Scientist: The target is a zinc ribbon domain-containing protein from Bacteroidota: MAEIPENNCPKCNKPTLSPYAKQCRYCGYSWHHLCVAQFKLNHVLQITVRKFFLIGQIIEGEIKEGQRIDLRMLGLNKKPKIEAIEFALYRQDKKAWEEIALGTDILTEDEKQYLKKIDLPKIIEIIS

The starting antibody Fv is: VH: EVQLVESGGGLVQPGGSLRLSCAASGFTFSSYGMHWVRQATGKGLEWVSGINVLGQTEYPDSVKGRFTISRENAKNSLYLQMNSLRAGDTAVYYCARDHQEFSAFNGGMDVWGQGTTVTVSS VL: DIQMTQSPSTLSASVGDRVTITCRASQSVNNYFAWYQQKPGKAPKLLIYKASNLYSGVPSRFSGSGSGTEFTLTISSLQPDDFATYYCKQYYYDDTFGQGTKVEIK

Predicted complex (target, then binder):
């Protein structure tokens, strides 16, 4: 179930007009620098007895374990930590490519089912 | 206990059809890719089809257009529909589970069934 | 199409020997590579995946190495249970097995 996620200014804690805002209209503080990468989310996958993985491609920037995946643009008010970075191999028509799998631990079963049903791919942000 | 059990093998005439089934138990079937691998008597292993957790299917040229892999996750079952059978399709057919180290088509085939024999003979 | 060539095709060895089997791929498969053991009348068993990772429950005398086009399975001290046929497989482009190496008692 998608909600409109809260996005408050990290400096003055006043609300913004959208989950995408990177500058406060009240105090002028800008937080574009907190976005460290853009990630094209292609698939999600639960690996039995391991983690829930968000699988896709880095469009811009660099990604490291410990950074957070900003799911607010997908309608979830959560920023799960990247607990693992791994590779997923895909094949089609005798061509192969790797995608990056970001492992997470904190999503509920309802949130996982929501992500399995949304229309992908989507570009999401990785934040520090 | 993780287990795969094939069935549906038998004798069939060239040009005929046969449907193989694989019953899975002891693991979350929907979380694993699955494969069919065949072996003719005295010969090596030949991969003949795969289906991943996303439902995407793959075939080598030797069977493409004739064989169709499918799965029913609610029934823990894997299938191989074989049409236009030829003498060269005579083999033991194994179903195998993908080890799944974050590959759409795996890190290795870690669990295998006992095999079911298909004989194509005029 | 990718070609997978194992050598040797047959190997005679004694218990306690160090055994090495090689497999060459006609194109780079990175490290998407596996080794299997098969005994007559039985399904194959996975030994090594991702070129060098020992599958759970496989004895530590088995090891795999290599990347790209050349891969090696090593049995450090051959045991009676190890007389079998061994297959390599690449799984980068599709799933292609080598032709097999039969390890026989000397």

How does it sit?

Colleague: Mostly against the target's strands. H: and L: mark the heavy and light chains, numbered sequentially; unprefixed residues are the target's. Arg91 forms salt bridges with H:Glu58 and L:Asp95, while L:Tyr32 and L:Tyr92 rest on Leu89. The heavy chain also reaches His43, Leu45, Thr48 and Arg50. All structures and binding outcomes here are computed, not measured.

Scientist: L:Y32L with L:Y92I: keep or toss?

Colleague: Either; predicted binding is about the same, so the start remains the reference. In CDR-L1, L:Leu32 still touches Leu89 but cannot hydrogen-bond to Glu98. In CDR-L3, L:Ile92 loses Leu89. New contacts around Gln92, Lys94 and Lys95 may compensate.

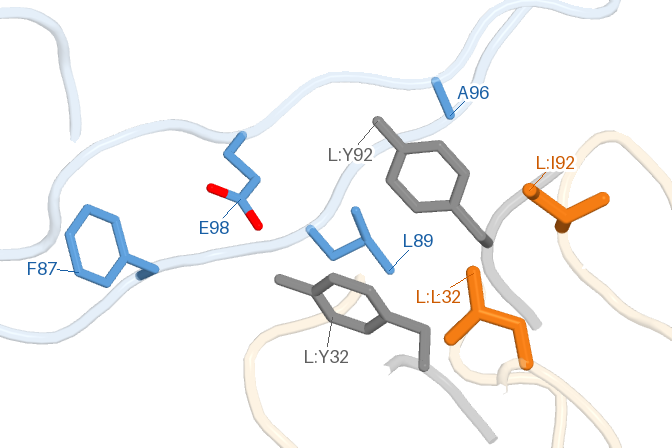
L:Y32L and L:Y92I near Leu89, Ala96 and Glu98, with old side chains gray, new ones orange and target residues blue. Each close-up shows one of several predicted models, with close polar atoms joined by dashes; the description keeps to bonds found in a majority of the models.

Scientist: Judge H:S31E with H:S103D: does binding drop?

Colleague: No, it is predicted to climb, and this becomes the reference. In CDR-H1, serine only hydrogen-bonded to Thr48. The longer glutamate bonds to that loop residue's side chain and backbone, and leans on Ile47. H:Asp103 only grazes the target, while its CDR-H3 neighbors gain backbone bonds to Arg50. The glutamate looks useful, but the mutations share the credit.

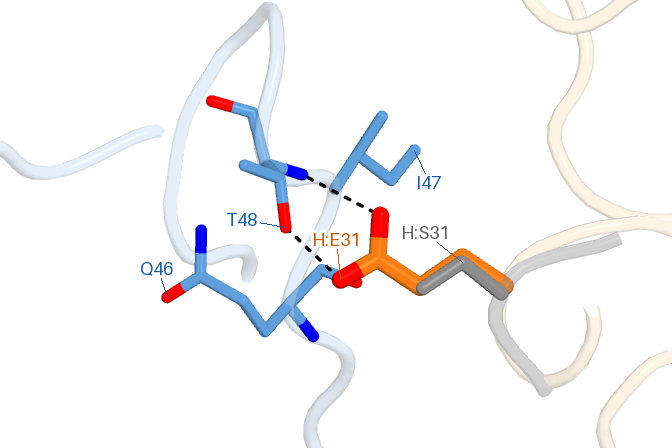
H:S31E beside Gln46, Ile47 and Thr48.

Scientist: Does H:E58Q make a better or a worse binder?

Colleague: Neither; the prediction is comparable, and the reference stands. This CDR-H2 residue stays against Arg91, trading its salt bridge for a hydrogen bond. A neutral polar partner apparently suffices here.

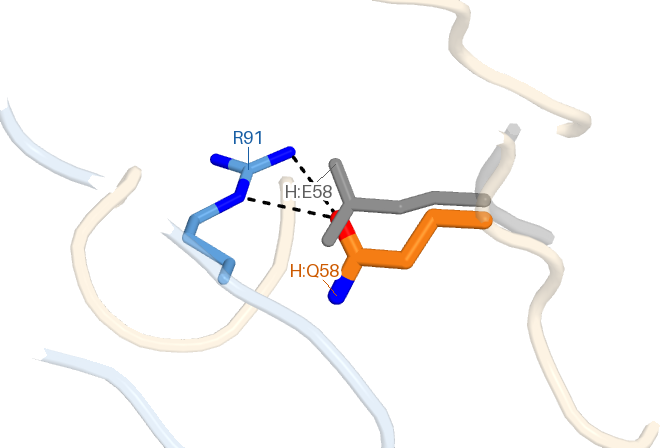
H:E58Q beside Arg91.

Scientist: Keep or toss L:D95F?

Colleague: Toss; predicted binding worsens. Phenylalanine in CDR-L3 lies against Arg91 but cannot pair with its charge. The H:Glu58 salt bridge goes too, as do backbone bonds to Arg50, suggesting that the aspartate helps position the wider interface.

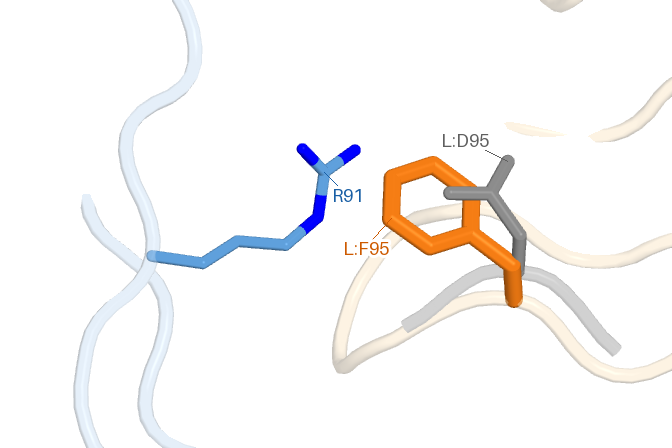
L:D95F beside Arg91.

Scientist: Does binding fall with H:E101T, H:N106I and L:Y32L?

Colleague: Yes, steeply in the prediction, so they are discarded. Previously H:Glu101 bonded to Arg50, H:Asn106 to the Leu89 backbone and L:Tyr32 to Glu98. This design has no reliably modelled placement, so its contacts cannot explain the result.

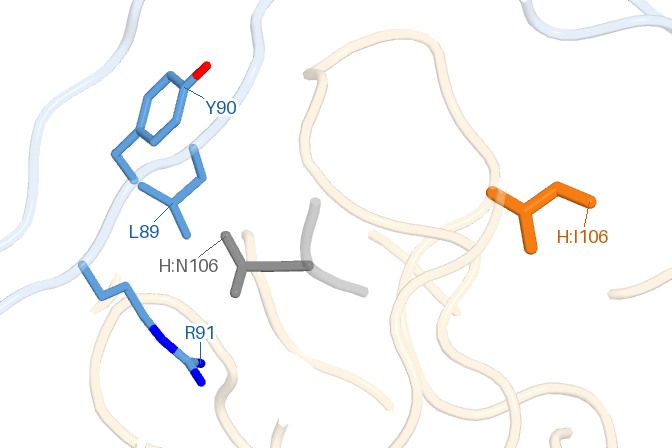
H:N106I laid onto the earlier design's pose, near Leu89, Tyr90 and Arg91.

Scientist: H:Q100E with L:Y32F: better or worse?

Colleague: Predicted to be far worse, and neither is kept. H:Gln100 had a backbone bond to Arg50, whereas glutamate finds no stable contact. Phenylalanine retains Leu89 but lacks the hydroxyl for Glu98. H:Phe105 also leaves Ile55, so CDR-H3 may have shifted, but neither mutation can be blamed alone.

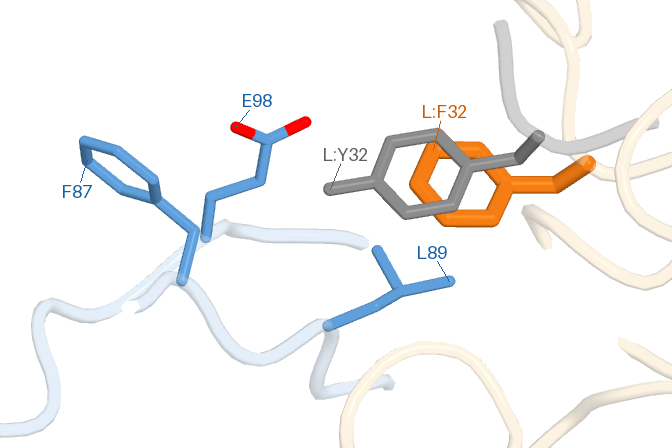
L:Y32F near Phe87, Leu89 and Glu98.

Scientist: Would you keep H:N106L, L:Y93L and L:D95F together?

Colleague: No; expected binding is much worse. H:Leu106 touches Leu89 but lacks the amide that bonded to its backbone, and L:Phe95 again forfeits the Arg91 salt bridge. L:Leu93 settles against Lys94 and Lys95, which tyrosine hardly reached. The added nonpolar contact seems a poor substitute for polar pairing.

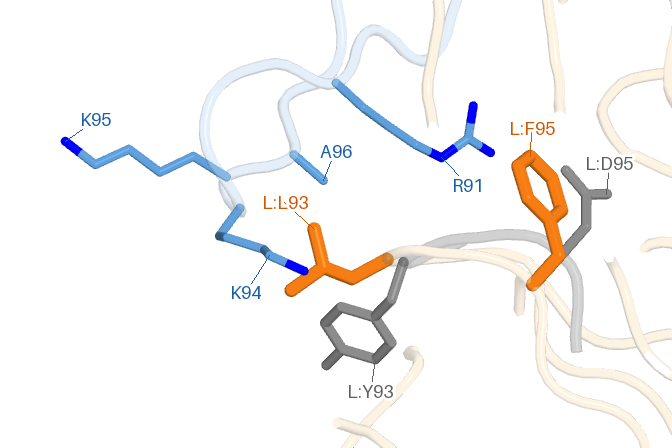
L:Y93L and L:D95F near Arg91, Lys94, Lys95 and Ala96.

Scientist: Judge H:V53Y: does binding drop?

Colleague: No, modelled binding rises, making this the new reference. Valine in CDR-H2 touched only Leu45. Tyrosine keeps that contact and extends to Tyr90, packing against it and forming a hydrogen bond. A long ring with a polar tip seems suited to spanning these strands.

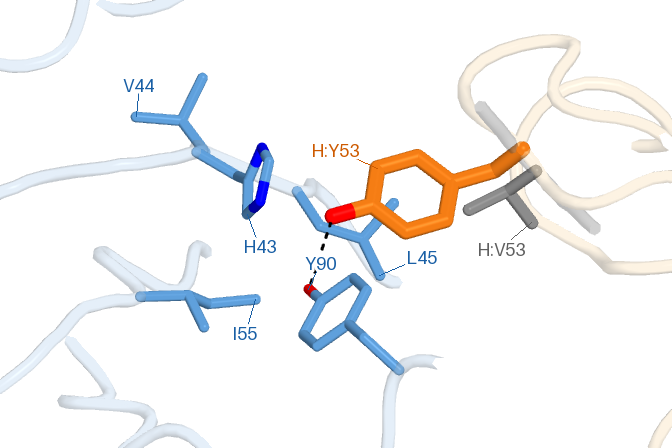
H:V53Y near His43, Leu45 and Tyr90.

Scientist: Is L:Y91L better or worse?

Colleague: Neither, by prediction, so the reference is unchanged. This CDR-L3 position bonds to Arg91 through its backbone, which leucine supplies just as tyrosine does.

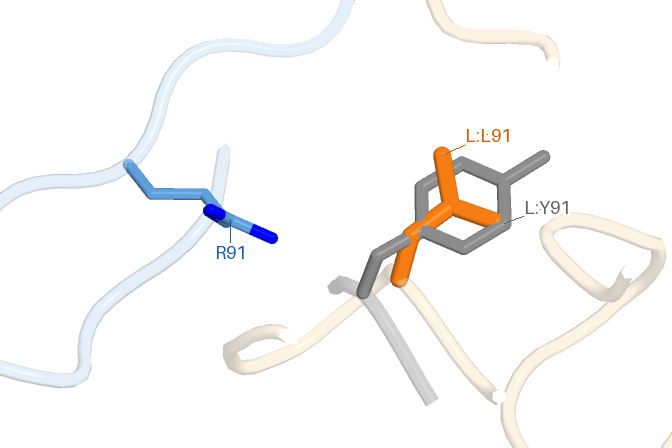
L:Y91L beside Arg91.

Scientist: H:L54T, H:F105W and L:Y32R: keep or toss?

Colleague: Toss; predicted binding is far worse. H:Phe105 sat in a largely hydrophobic patch including Leu45, Ile47, Phe53, Ile55 and Ala88. Tryptophan ends up at Arg91 instead, perhaps too bulky for that patch. H:Thr54 still meets His43, but L:Arg32 loses Glu98 and H:Glu31 leaves Thr48. The pose changes, with no single cause isolated.

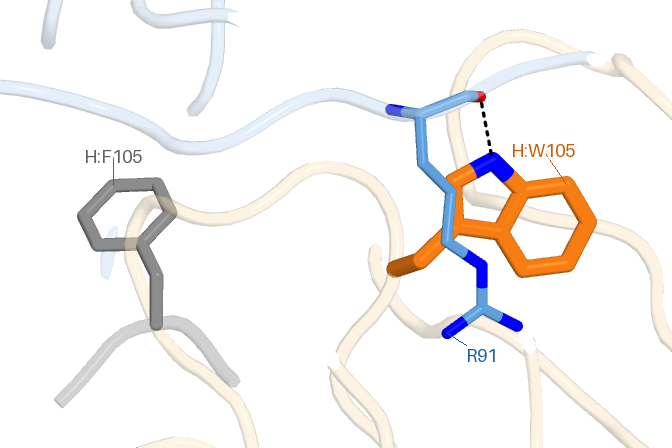
H:F105W near Arg91, with the old binder laid onto the new pose.

Scientist: Does binding drop with L:Y91L and L:Y93W?

Colleague: No, it holds steady in the model, and the reference stays. The backbone bond from L:Leu91 to Arg91 persists. L:Trp93, like the tyrosine it replaces, merely brushes Arg91 and Lys94, so its larger ring seems to add little.

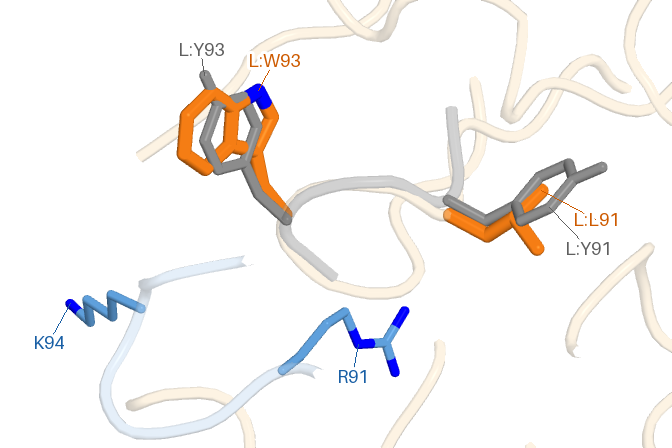
L:Y91L and L:Y93W near Arg91 and Lys94.

Scientist: Is L:Y32R alone better or worse?

Colleague: A worse binder in the prediction, so it is dropped. Arginine keeps Leu89 and turns the Glu98 hydrogen bond into a salt bridge, yet CDR-H3 loses bonds to Arg50 and the Leu89 backbone. Complementary charge apparently cannot replace the fit of tyrosine's ring.

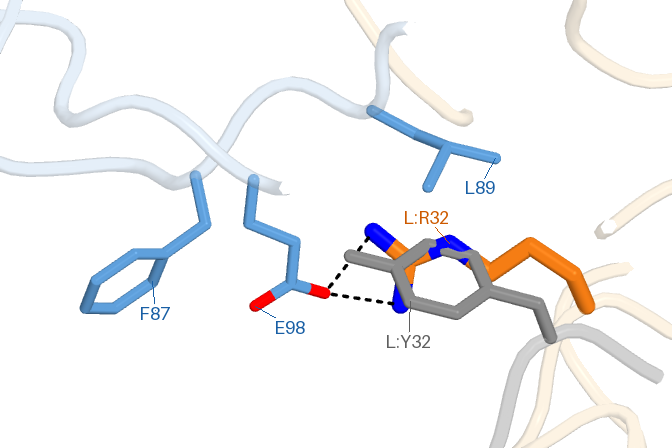
L:Y32R near Phe87, Leu89 and Glu98.

Scientist: Keep or toss H:L54M, H:F102Q and L:Y91L?

Colleague: Keep; predicted binding improves, and this becomes the reference. Flexible methionine in CDR-H2 retains leucine's contact with His43 and adds Tyr90. H:Gln102 and L:Leu91 preserve their backbone bonds to Arg50 and Arg91, respectively. L:Y91L was neutral alone, so the heavy-chain mutations probably matter more, though their shares are unknown.

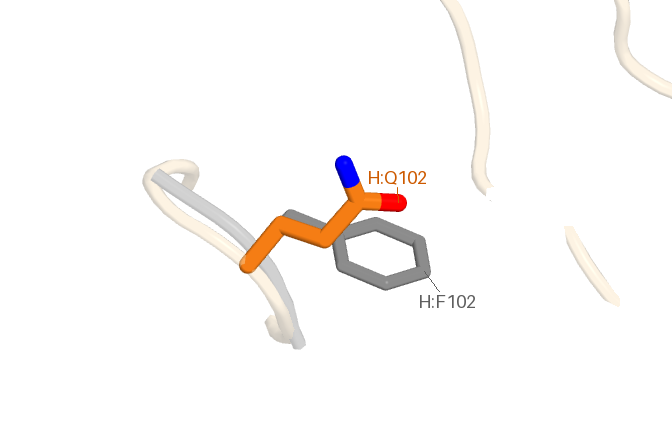
H:F102Q, with no target residue close enough to be drawn.

Scientist: Judge H:E31S with H:A104E: does binding fall?

Colleague: Yes, the predicted fall is large, so neither stays. Serine gives up glutamate's hold on Gln46, Ile47 and Thr48. H:Ala104 had a backbone bond to Arg50, while H:Glu104 pairs with the Leu89 backbone instead, suggesting a displaced CDR-H3. Either mutation could be responsible.

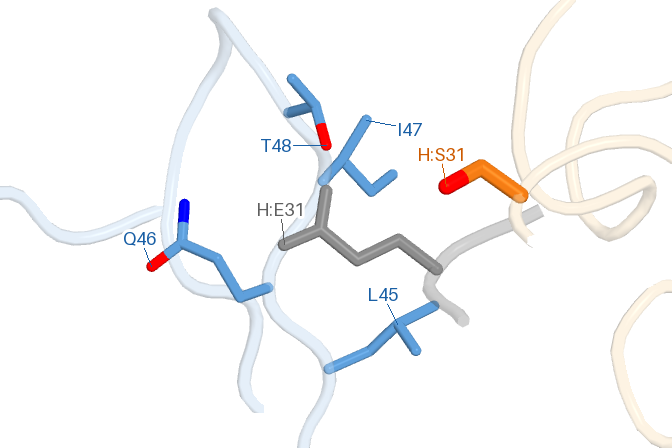
H:E31S near Leu45, Gln46, Ile47 and Thr48.

Scientist: H:Y53V with H:N106D: better or worse?

Colleague: Worse, as modelled, and the reference stands. Valine keeps Leu45 but loses the bond to Tyr90. Aspartate preserves asparagine's packing and hydrogen bond at Leu89. Undoing the earlier tyrosine gain is the likelier cause, although the added charge could contribute.

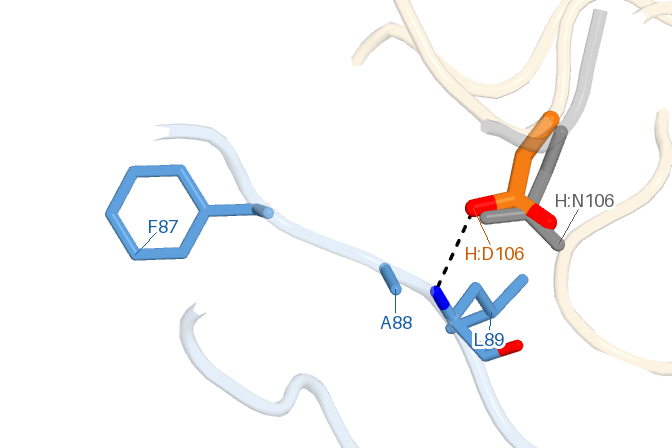
H:N106D near Phe87, Ala88 and Leu89.

Scientist: And L:Y32E, keep or toss?

Colleague: Toss; computed binding is much worse. Glutamate still touches Leu89, but puts a negative charge beside Glu98, where tyrosine offered a hydrogen bond. Repulsion probably adds to the cost of losing the ring.

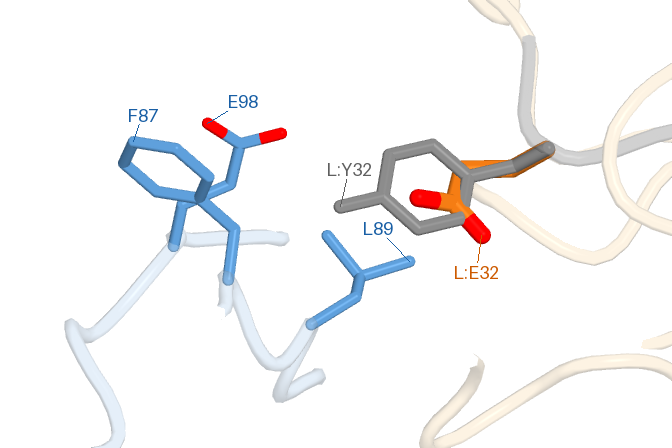
L:Y32E near Phe87, Leu89 and Glu98.

Scientist: Which design comes out best overall?

Colleague: The one carrying H:S31E, H:V53Y, H:L54M, H:F102Q, H:S103D and L:Y91L. It has a confidently modelled interface and is predicted to bind far better than the start.

Its sequence is: VH: EVQLVESGGGLVQPGGSLRLSCAASGFTFSEYGMHWVRQATGKGLEWVSGINYMGQTEYPDSVKGRFTISRENAKNSLYLQMNSLRAGDTAVYYCARDHQEQDAFNGGMDVWGQGTTVTVSS VL: DIQMTQSPSTLSASVGDRVTITCRASQSVNNYFAWYQQKPGKAPKLLIYKASNLYSGVPSRFSGSGSGTEFTLTISSLQPDDFATYYCKQLYYDDTFGQGTKVEIK

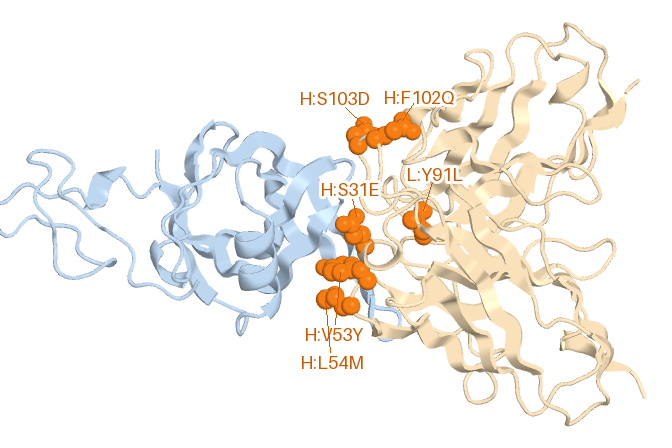
The whole final complex, with the target pale blue, the binder pale orange and side chains that differ from the start as orange spheres.

Scientist: What does this target want from a binder?

Colleague: The predictions favor nonpolar contact with its strands, bordered by well-placed polar groups. The clearest case is H:Tyr53, spanning Leu45 and Tyr90. The best design also has a flexible H:Met54 across His43 and Tyr90, a long polar H:Glu31 at Thr48, and H:Phe105 in the hydrophobic patch. CDR-H3 holds Arg50 through its backbone, while the amide of H:Asn106 bonds to the Leu89 backbone.

Arg91 favors an acid at L:Asp95, though H:Glu58 can become glutamine. Leu89 and Glu98 suit L:Tyr32; leucine there was tolerated only alongside L:Y92I. L:Leu91 and L:Tyr93 leave room for variation.

The predictions argue against either charge in place of L:Tyr32 and against phenylalanine in place of L:Asp95. Less certainly, since those mutations came in groups, they disfavor enlarging H:Phe105, making H:Asn106 hydrophobic, or replacing H:Gln100 or H:Ala104 with an acid.